# Substitutions in a minibinder against a VRR-NUC domain-containing protein

Target, from a VRR-NUC domain-containing protein of unclassified Caudoviricetes: MNSKENVATEKVLEKTLAGKLNKIPGIWCIKLSAQFITGIPDRMVICRGGYVAFVEVKGTGLKPRRSQEVIHDKIRALGFDMFVLDNPEQRDKMIEYFKSKVKPIEPITKVMSL

Starting minibinder, 78 residues: MSPEARRLDRTVRRDPNASPERRREQVRRVLVDAADAGASEDDMSDAFSAAFETLVDVPGGLPALADAIREAFRRRRE

The site on the target was largely hydrophobic. Its strands supplied Trp28, Ile30, Met44, Ile46, Val52 and Phe54, a helix supplied Ile71, Lys74, Ile75 and Leu78, and loops added Ser33, Phe36, Ile37, Ile40 and Phe80. The binder lay against this surface through its third and fourth helices.

All structures and effects on binding described here were computed rather than measured, and are at best reasonable estimates.

## Design 1: S45W

Ser45, in the binder's third helix, was hydrogen-bonded to the backbone of target Lys31. Once the binder acquired S45W, the complex was predicted to be less stable. The variant could not be placed reliably on the target. An indole ring probably needed more room than was available so near the target's main chain.

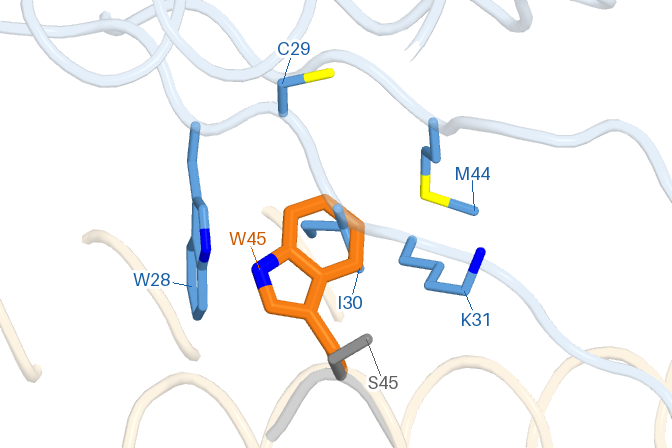
S45W laid onto the earlier design's pose, with the old side chain gray, the new one orange, and target residues including Trp28, Ile30 and Lys31 blue. Dashes in these pictures mark polar contacts in a single prediction; the description keeps to bonds found in a majority of the models.

## Design 2: E53I

Binder Glu53, also in helix 3, rested against the target loop from Ala34 to Ile37 and formed hydrogen bonds with the backbone of Gln35, Phe36 and Ile37. When E53I was introduced, the computed verdict for binding was impairment. No dependable arrangement of the complex emerged. Isoleucine cannot make glutamate's side-chain hydrogen bonds, and its branched shape may have fitted poorly against the loop.

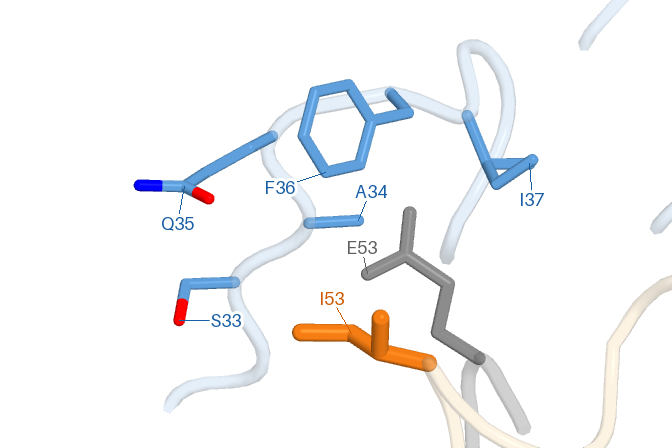
E53I beside the target loop from Ser33 to Ile37.

## Design 3: E53A

The same loop-binding glutamate was next replaced by alanine. Where E53A was made, predicted affinity climbed sharply, and this became the best design so far.

Ala53 touched target Phe36 and Ile37 without the former hydrogen bonds. Binder Met1, Ala5 and Ser49 gained contact with Phe36, while binder Met44 left target Trp28 and Ser49 left target Leu32. Since isoleucine had fared poorly here, hydrophobicity alone was an unlikely explanation. More plausibly, a small, helix-favoring residue let the loop settle against the binder.

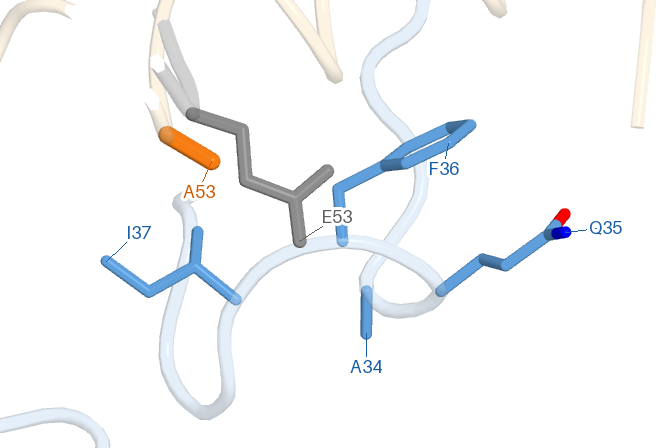
E53A with target Ala34, Gln35, Phe36 and Ile37.

## Design 4: D46A

With E53A carried forward, Asp46 in binder helix 3 lay against target Phe36. As a variant of the best design so far, D46A was predicted to be a weaker binder. Ala46 only grazed the ring, suggesting that aspartate, despite its charge, had provided useful cover for Phe36.

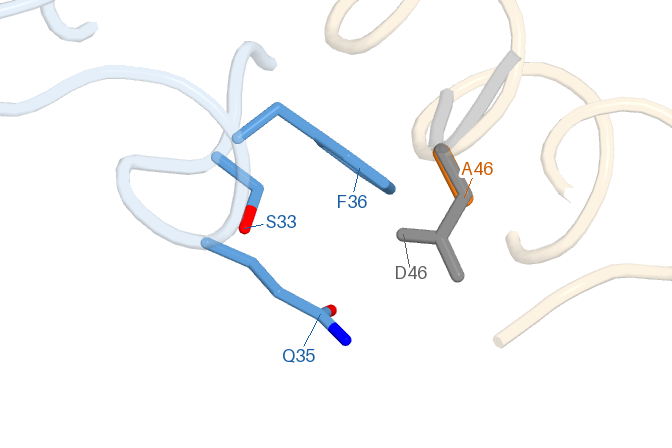
D46A near target Ser33, Gln35 and Phe36.

## Design 5: F52T

Binder Phe52 projected from helix 3 into a pocket formed by target Ile37, Ile40, Phe54, Ile71 and Ile75. With F52T, the modelled complex was far less stable. Its geometry was too uncertain for contacts to be assigned, but a short, partly polar threonine would be a poor filling for a hydrocarbon-lined pocket.

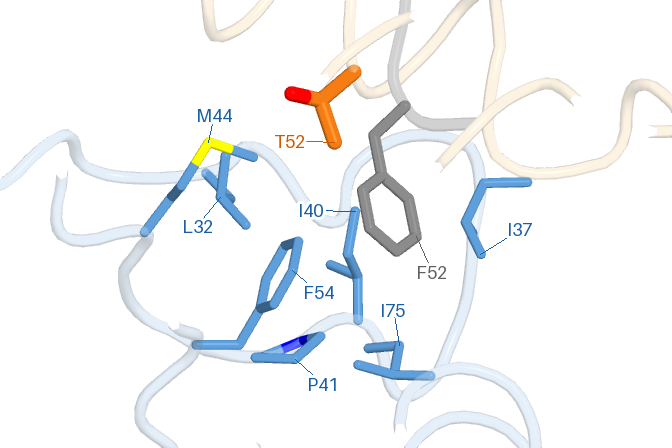
F52T among target residues including Ile37, Ile40, Phe54 and Ile75.

## Design 6: F52V

Valine, shaped like threonine but wholly nonpolar, was then put in place of the binder's pocket-filling Phe52. The prediction for F52V was a severe impairment of binding. Val52 reached only target Ile40, so a hydrophobic side chain apparently also needed the length to span the pocket.

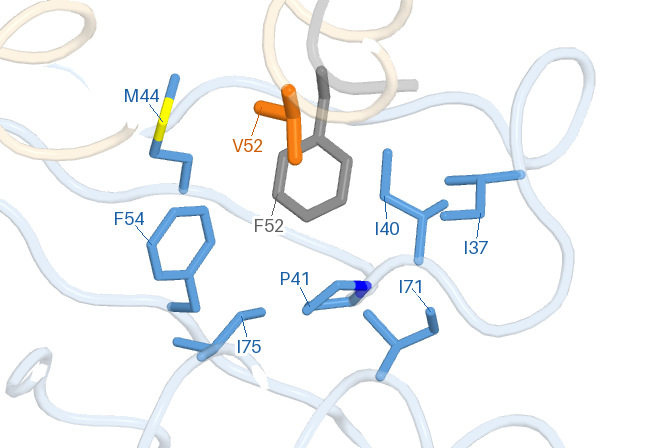
F52V with target Ile40, Phe54, Ile71, Ile75 and their neighbors.

## Design 7: F52W

F52W offered a larger aromatic ring where binder Phe52 had met target Phe54 and the surrounding isoleucines. Computed affinity fell steeply. Trp52 kept the isoleucine contacts and added target Pro41, but lost Phe54. Binder Leu62 and Pro63 also left target Phe80, although new contacts formed elsewhere, including binder Val56 with target Ile37. The indole may have been too broad to sit as the phenyl ring had, shifting the nearby packing.

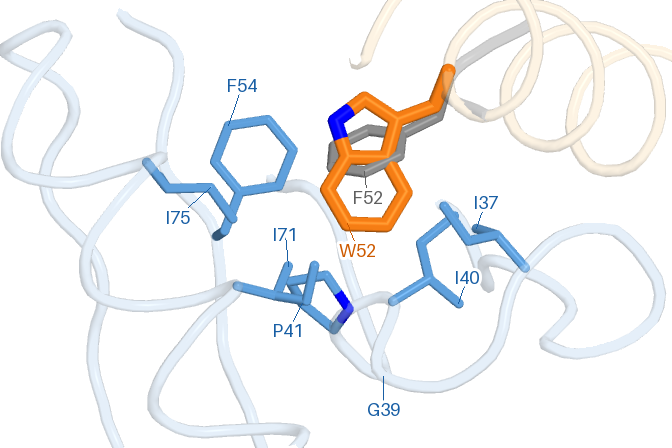
F52W with target residues including Ile37, Ile40, Pro41 and Phe54.

## Design 8: I69F

Ile69, in binder helix 4, touched Met44 and Ile46 on a target strand. The I69F variant was expected to bind more weakly than the best design so far. Phe69 retained those partners and extended to target Trp28 and Ile30, but binder Phe48 lost its own contact with Ile30. The new ring seemed to compete for space that a neighbor already used.

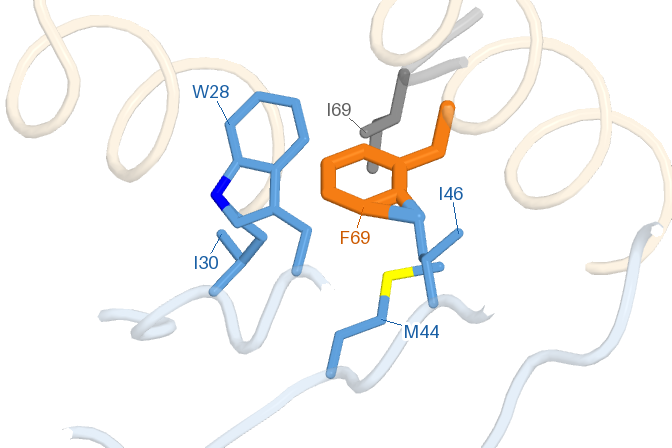
I69F facing target Trp28, Ile30, Met44 and Ile46.

## Design 9: A66W

Ala66, in binder helix 4, made only glancing contact with target Met44 and Val52. After the binder acquired A66W, the complex was computed to be less stable. Trp66 lay against target Val52, Phe54 and Phe80, while binder Leu62 lost Phe80. Here too, added bulk may have cost more in displaced packing than it contributed.

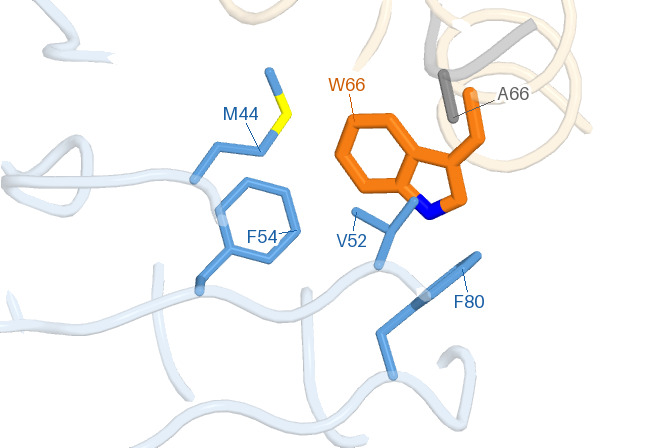
A66W with target Met44, Val52, Phe54 and Phe80.

## Design 10: F52L

Leucine was substituted for binder Phe52, the ring seated among target Phe54 and the pocket isoleucines. With F52L, the modelled verdict was greatly impaired binding. No trustworthy placement was obtained. Leucine is hydrophobic and well suited to helices, so the missing features were probably the reach and flat shape of the phenyl ring.

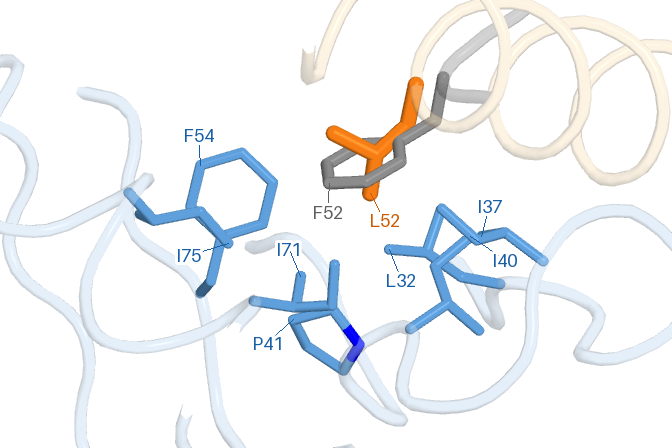
F52L amid target residues including Ile40, Phe54, Ile71 and Ile75.

## Design 11: F52I

F52I put leucine's beta-branched isomer into the same target pocket. Predicted affinity dropped a long way. Ile52 touched target Leu32, Ile40 and Phe54 but no longer Ile37, Ile71 or Ile75, and binder Pro63 shifted from target Phe80 to Leu78. Of the residues tried at this position, only phenylalanine appeared able to engage both Phe54 and the target helix.

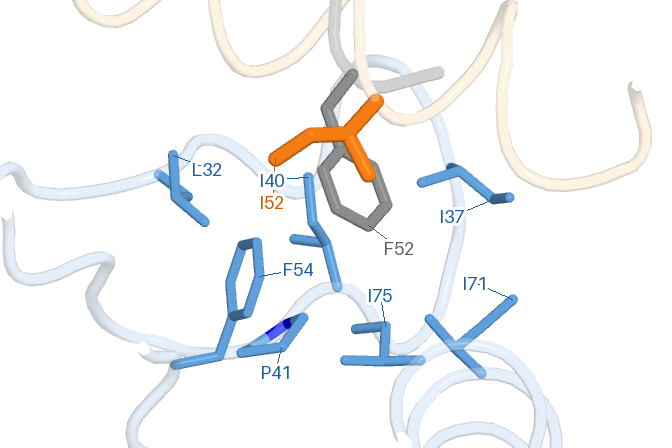
F52I with target Leu32, Ile40, Phe54 and nearby residues.

## Design 12: S49K

Ser49, in binder helix 3, was hydrogen-bonded to the backbone of target Ser33 and nestled against Ser33 and Phe36. Relative to the best design so far, S49K was predicted to be a much weaker binder. Its position on the target was unresolved. A long, charged lysine presumably could not fit where the small hydroxyl had approached the loop.

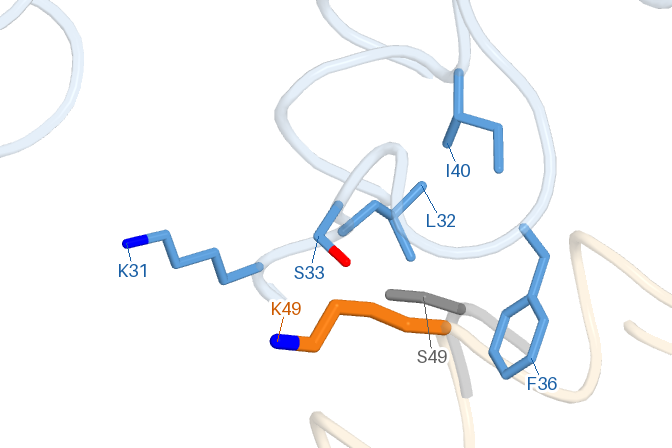
S49K near target Lys31, Leu32, Ser33, Phe36 and Ile40.

## Design 13: S49W

S49W replaced the same binder serine, next to target Ser33 and Phe36, with an uncharged aromatic residue. The resulting complex was expected to be far less stable. Again, no binding mode could be assigned with confidence. Lysine and tryptophan differ in chemistry but are both large, which pointed to crowding, loss of the serine hydrogen bond, or both.

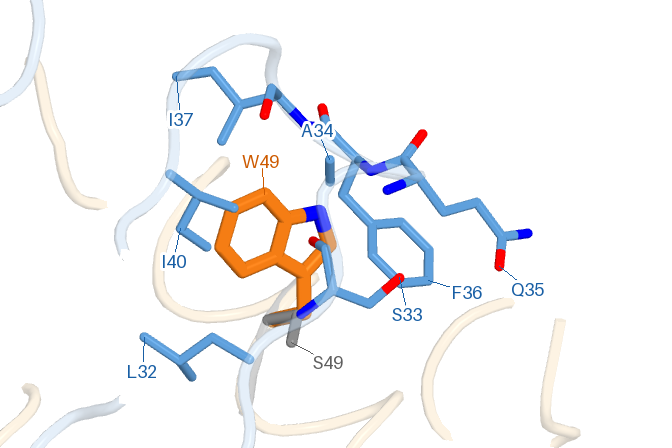
S49W laid onto the earlier design's pose, with target Leu32 through Ile37 and Ile40.

## Design 14: D57G

Asp57, in the binder loop after helix 3, formed a salt bridge with target Lys74. When D57G was introduced, binding was predicted to be impaired. Gly57 had no consistent partner on the target. Loss of the charge pair was the simplest explanation, although greater loop flexibility may have contributed.

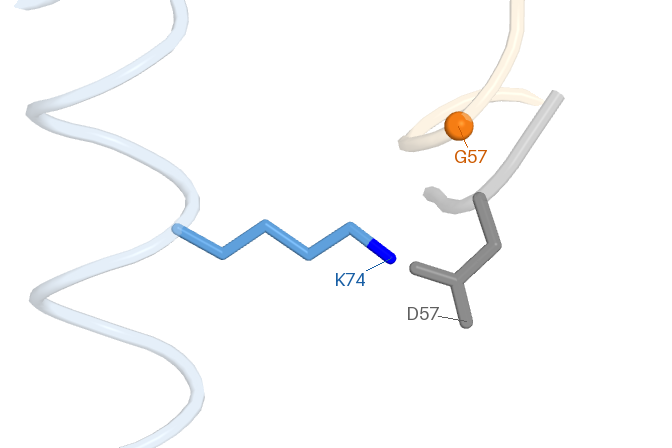
D57G opposite target Lys74.

## Design 15: A50L

Ala50, in binder helix 3, touched target Phe36. Where A50L was made, modelled affinity rose greatly, and the binder carrying E53A and A50L became the best design so far.

Leu50 had the same partner, and its larger nonpolar surface probably covered the ring more fully. Binder Ala5 and Ala53 gave up contact with Phe36, binder Asp46 gained a hydrogen bond to target Ser33, and binder Leu62 reached target Phe54. Binder Ser45 traded its hydrogen bond to target Lys31 for a packing contact. Some of the benefit may have come from these adjustments.

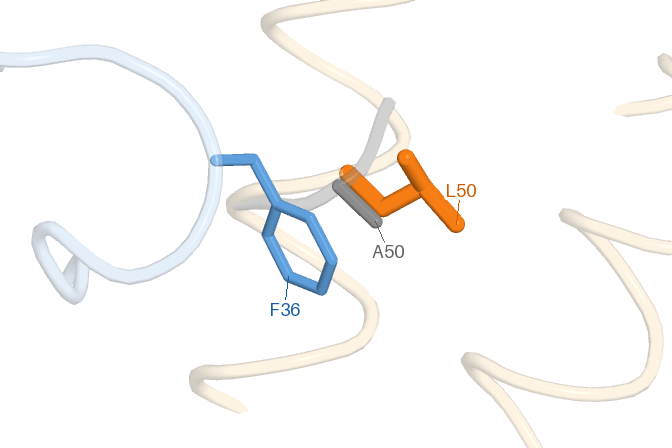
A50L beside target Phe36.

## Design 16: I69A

In this new background, Ile69 of binder helix 4 rested on target Ile30 and Ile46. The I69A variant was predicted to be a stronger binder, and the substitution was carried forward with E53A and A50L.

Ala69 touched only Ile46. Binder Glu41 gained a hydrogen bond to target Trp28, binder Met44 returned to that ring, and binder Ser45 recovered its bond to the target Lys31 backbone. In exchange, the Asp46 hydrogen bond to target Ser33 and some packing against target Ser33 and Ile37 were lost. Together with I69F, this suggested that less bulk at position 69 let the helices sit better on the target's strands.

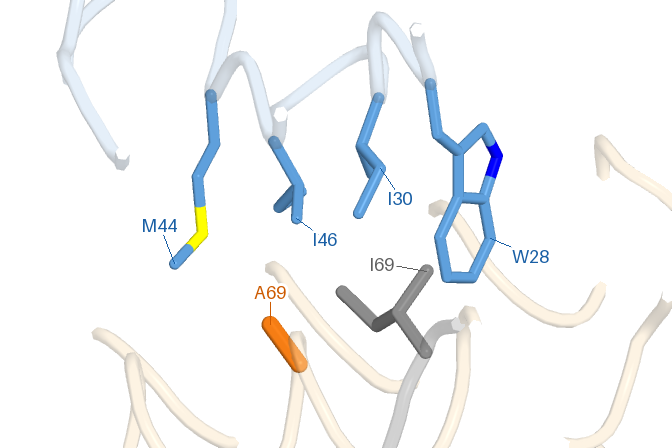
I69A with target Trp28, Ile30, Met44 and Ile46.

## Design 17: R70Q

Arg70, in binder helix 4, was hydrogen-bonded to the backbone of target Gly50 and lay against Gly50 and Val52. With R70Q, the computed complex was about as stable as before, so arginine was retained. Gln70 kept these contacts and added hydrogen bonds to the backbone of target Cys47 and Tyr51. Packing was lost between binder Ser45 and target Lys31, and between binder Ala72 and target Trp28, which may have offset the added bonds.

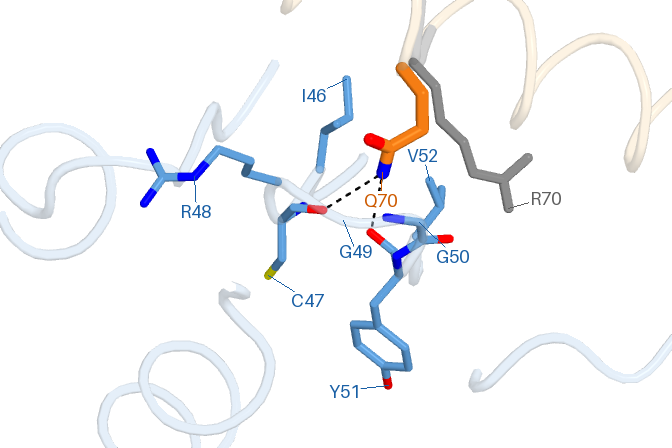
R70Q alongside target Ile46 through Val52.

## Design 18: E41D

Glu41, in binder helix 3, formed a hydrogen bond with target Trp28. For E41D, the predicted verdict was essentially no change in binding, and the substitution was not carried forward. The shorter Asp41 merely brushed Trp28, implying that this hydrogen bond contributed little.

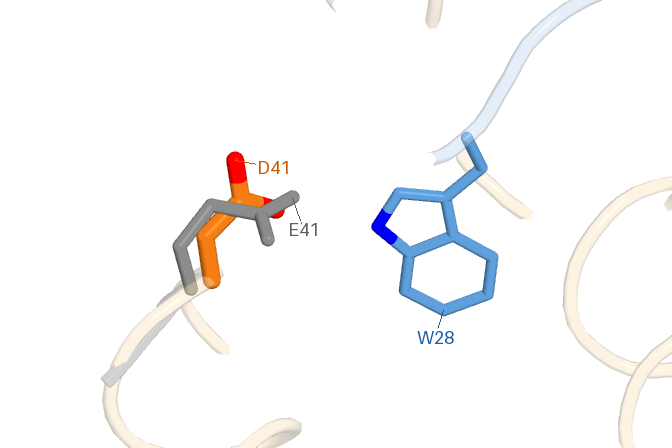
E41D next to target Trp28.

## The final design: E53A, A50L and I69A

The best design overall was design 16, which was predicted to bind far better than the starting minibinder.

Final sequence: MSPEARRLDRTVRRDPNASPERRREQVRRVLVDAADAGASEDDMSDAFSLAFATLVDVPGGLPALADAAREAFRRRRE

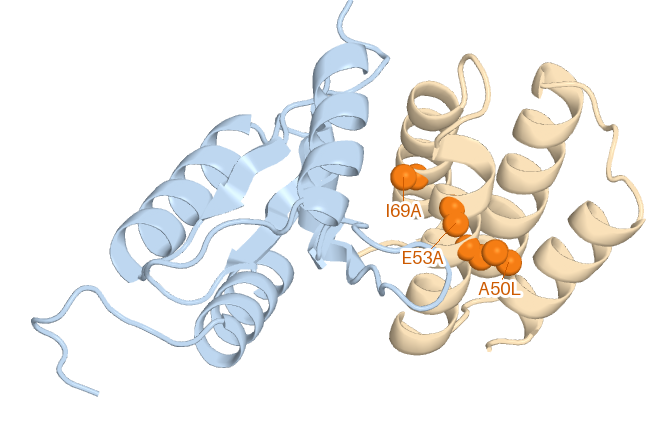
The whole final complex, with the target pale blue, the binder pale orange, and the side chains changed by A50L, E53A and I69A as orange spheres.

## What this target wants from a binder

The predictions favored a hydrophobic face with closely matched side-chain sizes. Binder position 52 called for phenylalanine in the pocket around target Ile40, Phe54, Ile71 and Ile75, where every replacement tried, smaller or larger, was very costly. Target Phe36 and Ile37 were best served by leucine at binder position 50 and alanine at 53, with aspartate preferred to alanine at 46. Binder Phe48 and Phe73 covered target Trp28, and binder Leu62 met target Leu78 and Phe80, although these positions were not varied.

Among the binder's polar residues, the predictions favored serines at 45 and 49, bonded to the target backbone, and aspartate at 57, paired with target Lys74. Position 70 accepted arginine or glutamine, and position 41 glutamate or aspartate.

The main thing to avoid was bulk where the two proteins already lay close. Larger side chains were disfavored at binder positions 45, 49, 66 and 69, and alanine was preferred to isoleucine at both 53 and 69. Touching more of the target did not by itself improve predicted binding, particularly when a neighboring residue lost its own contact.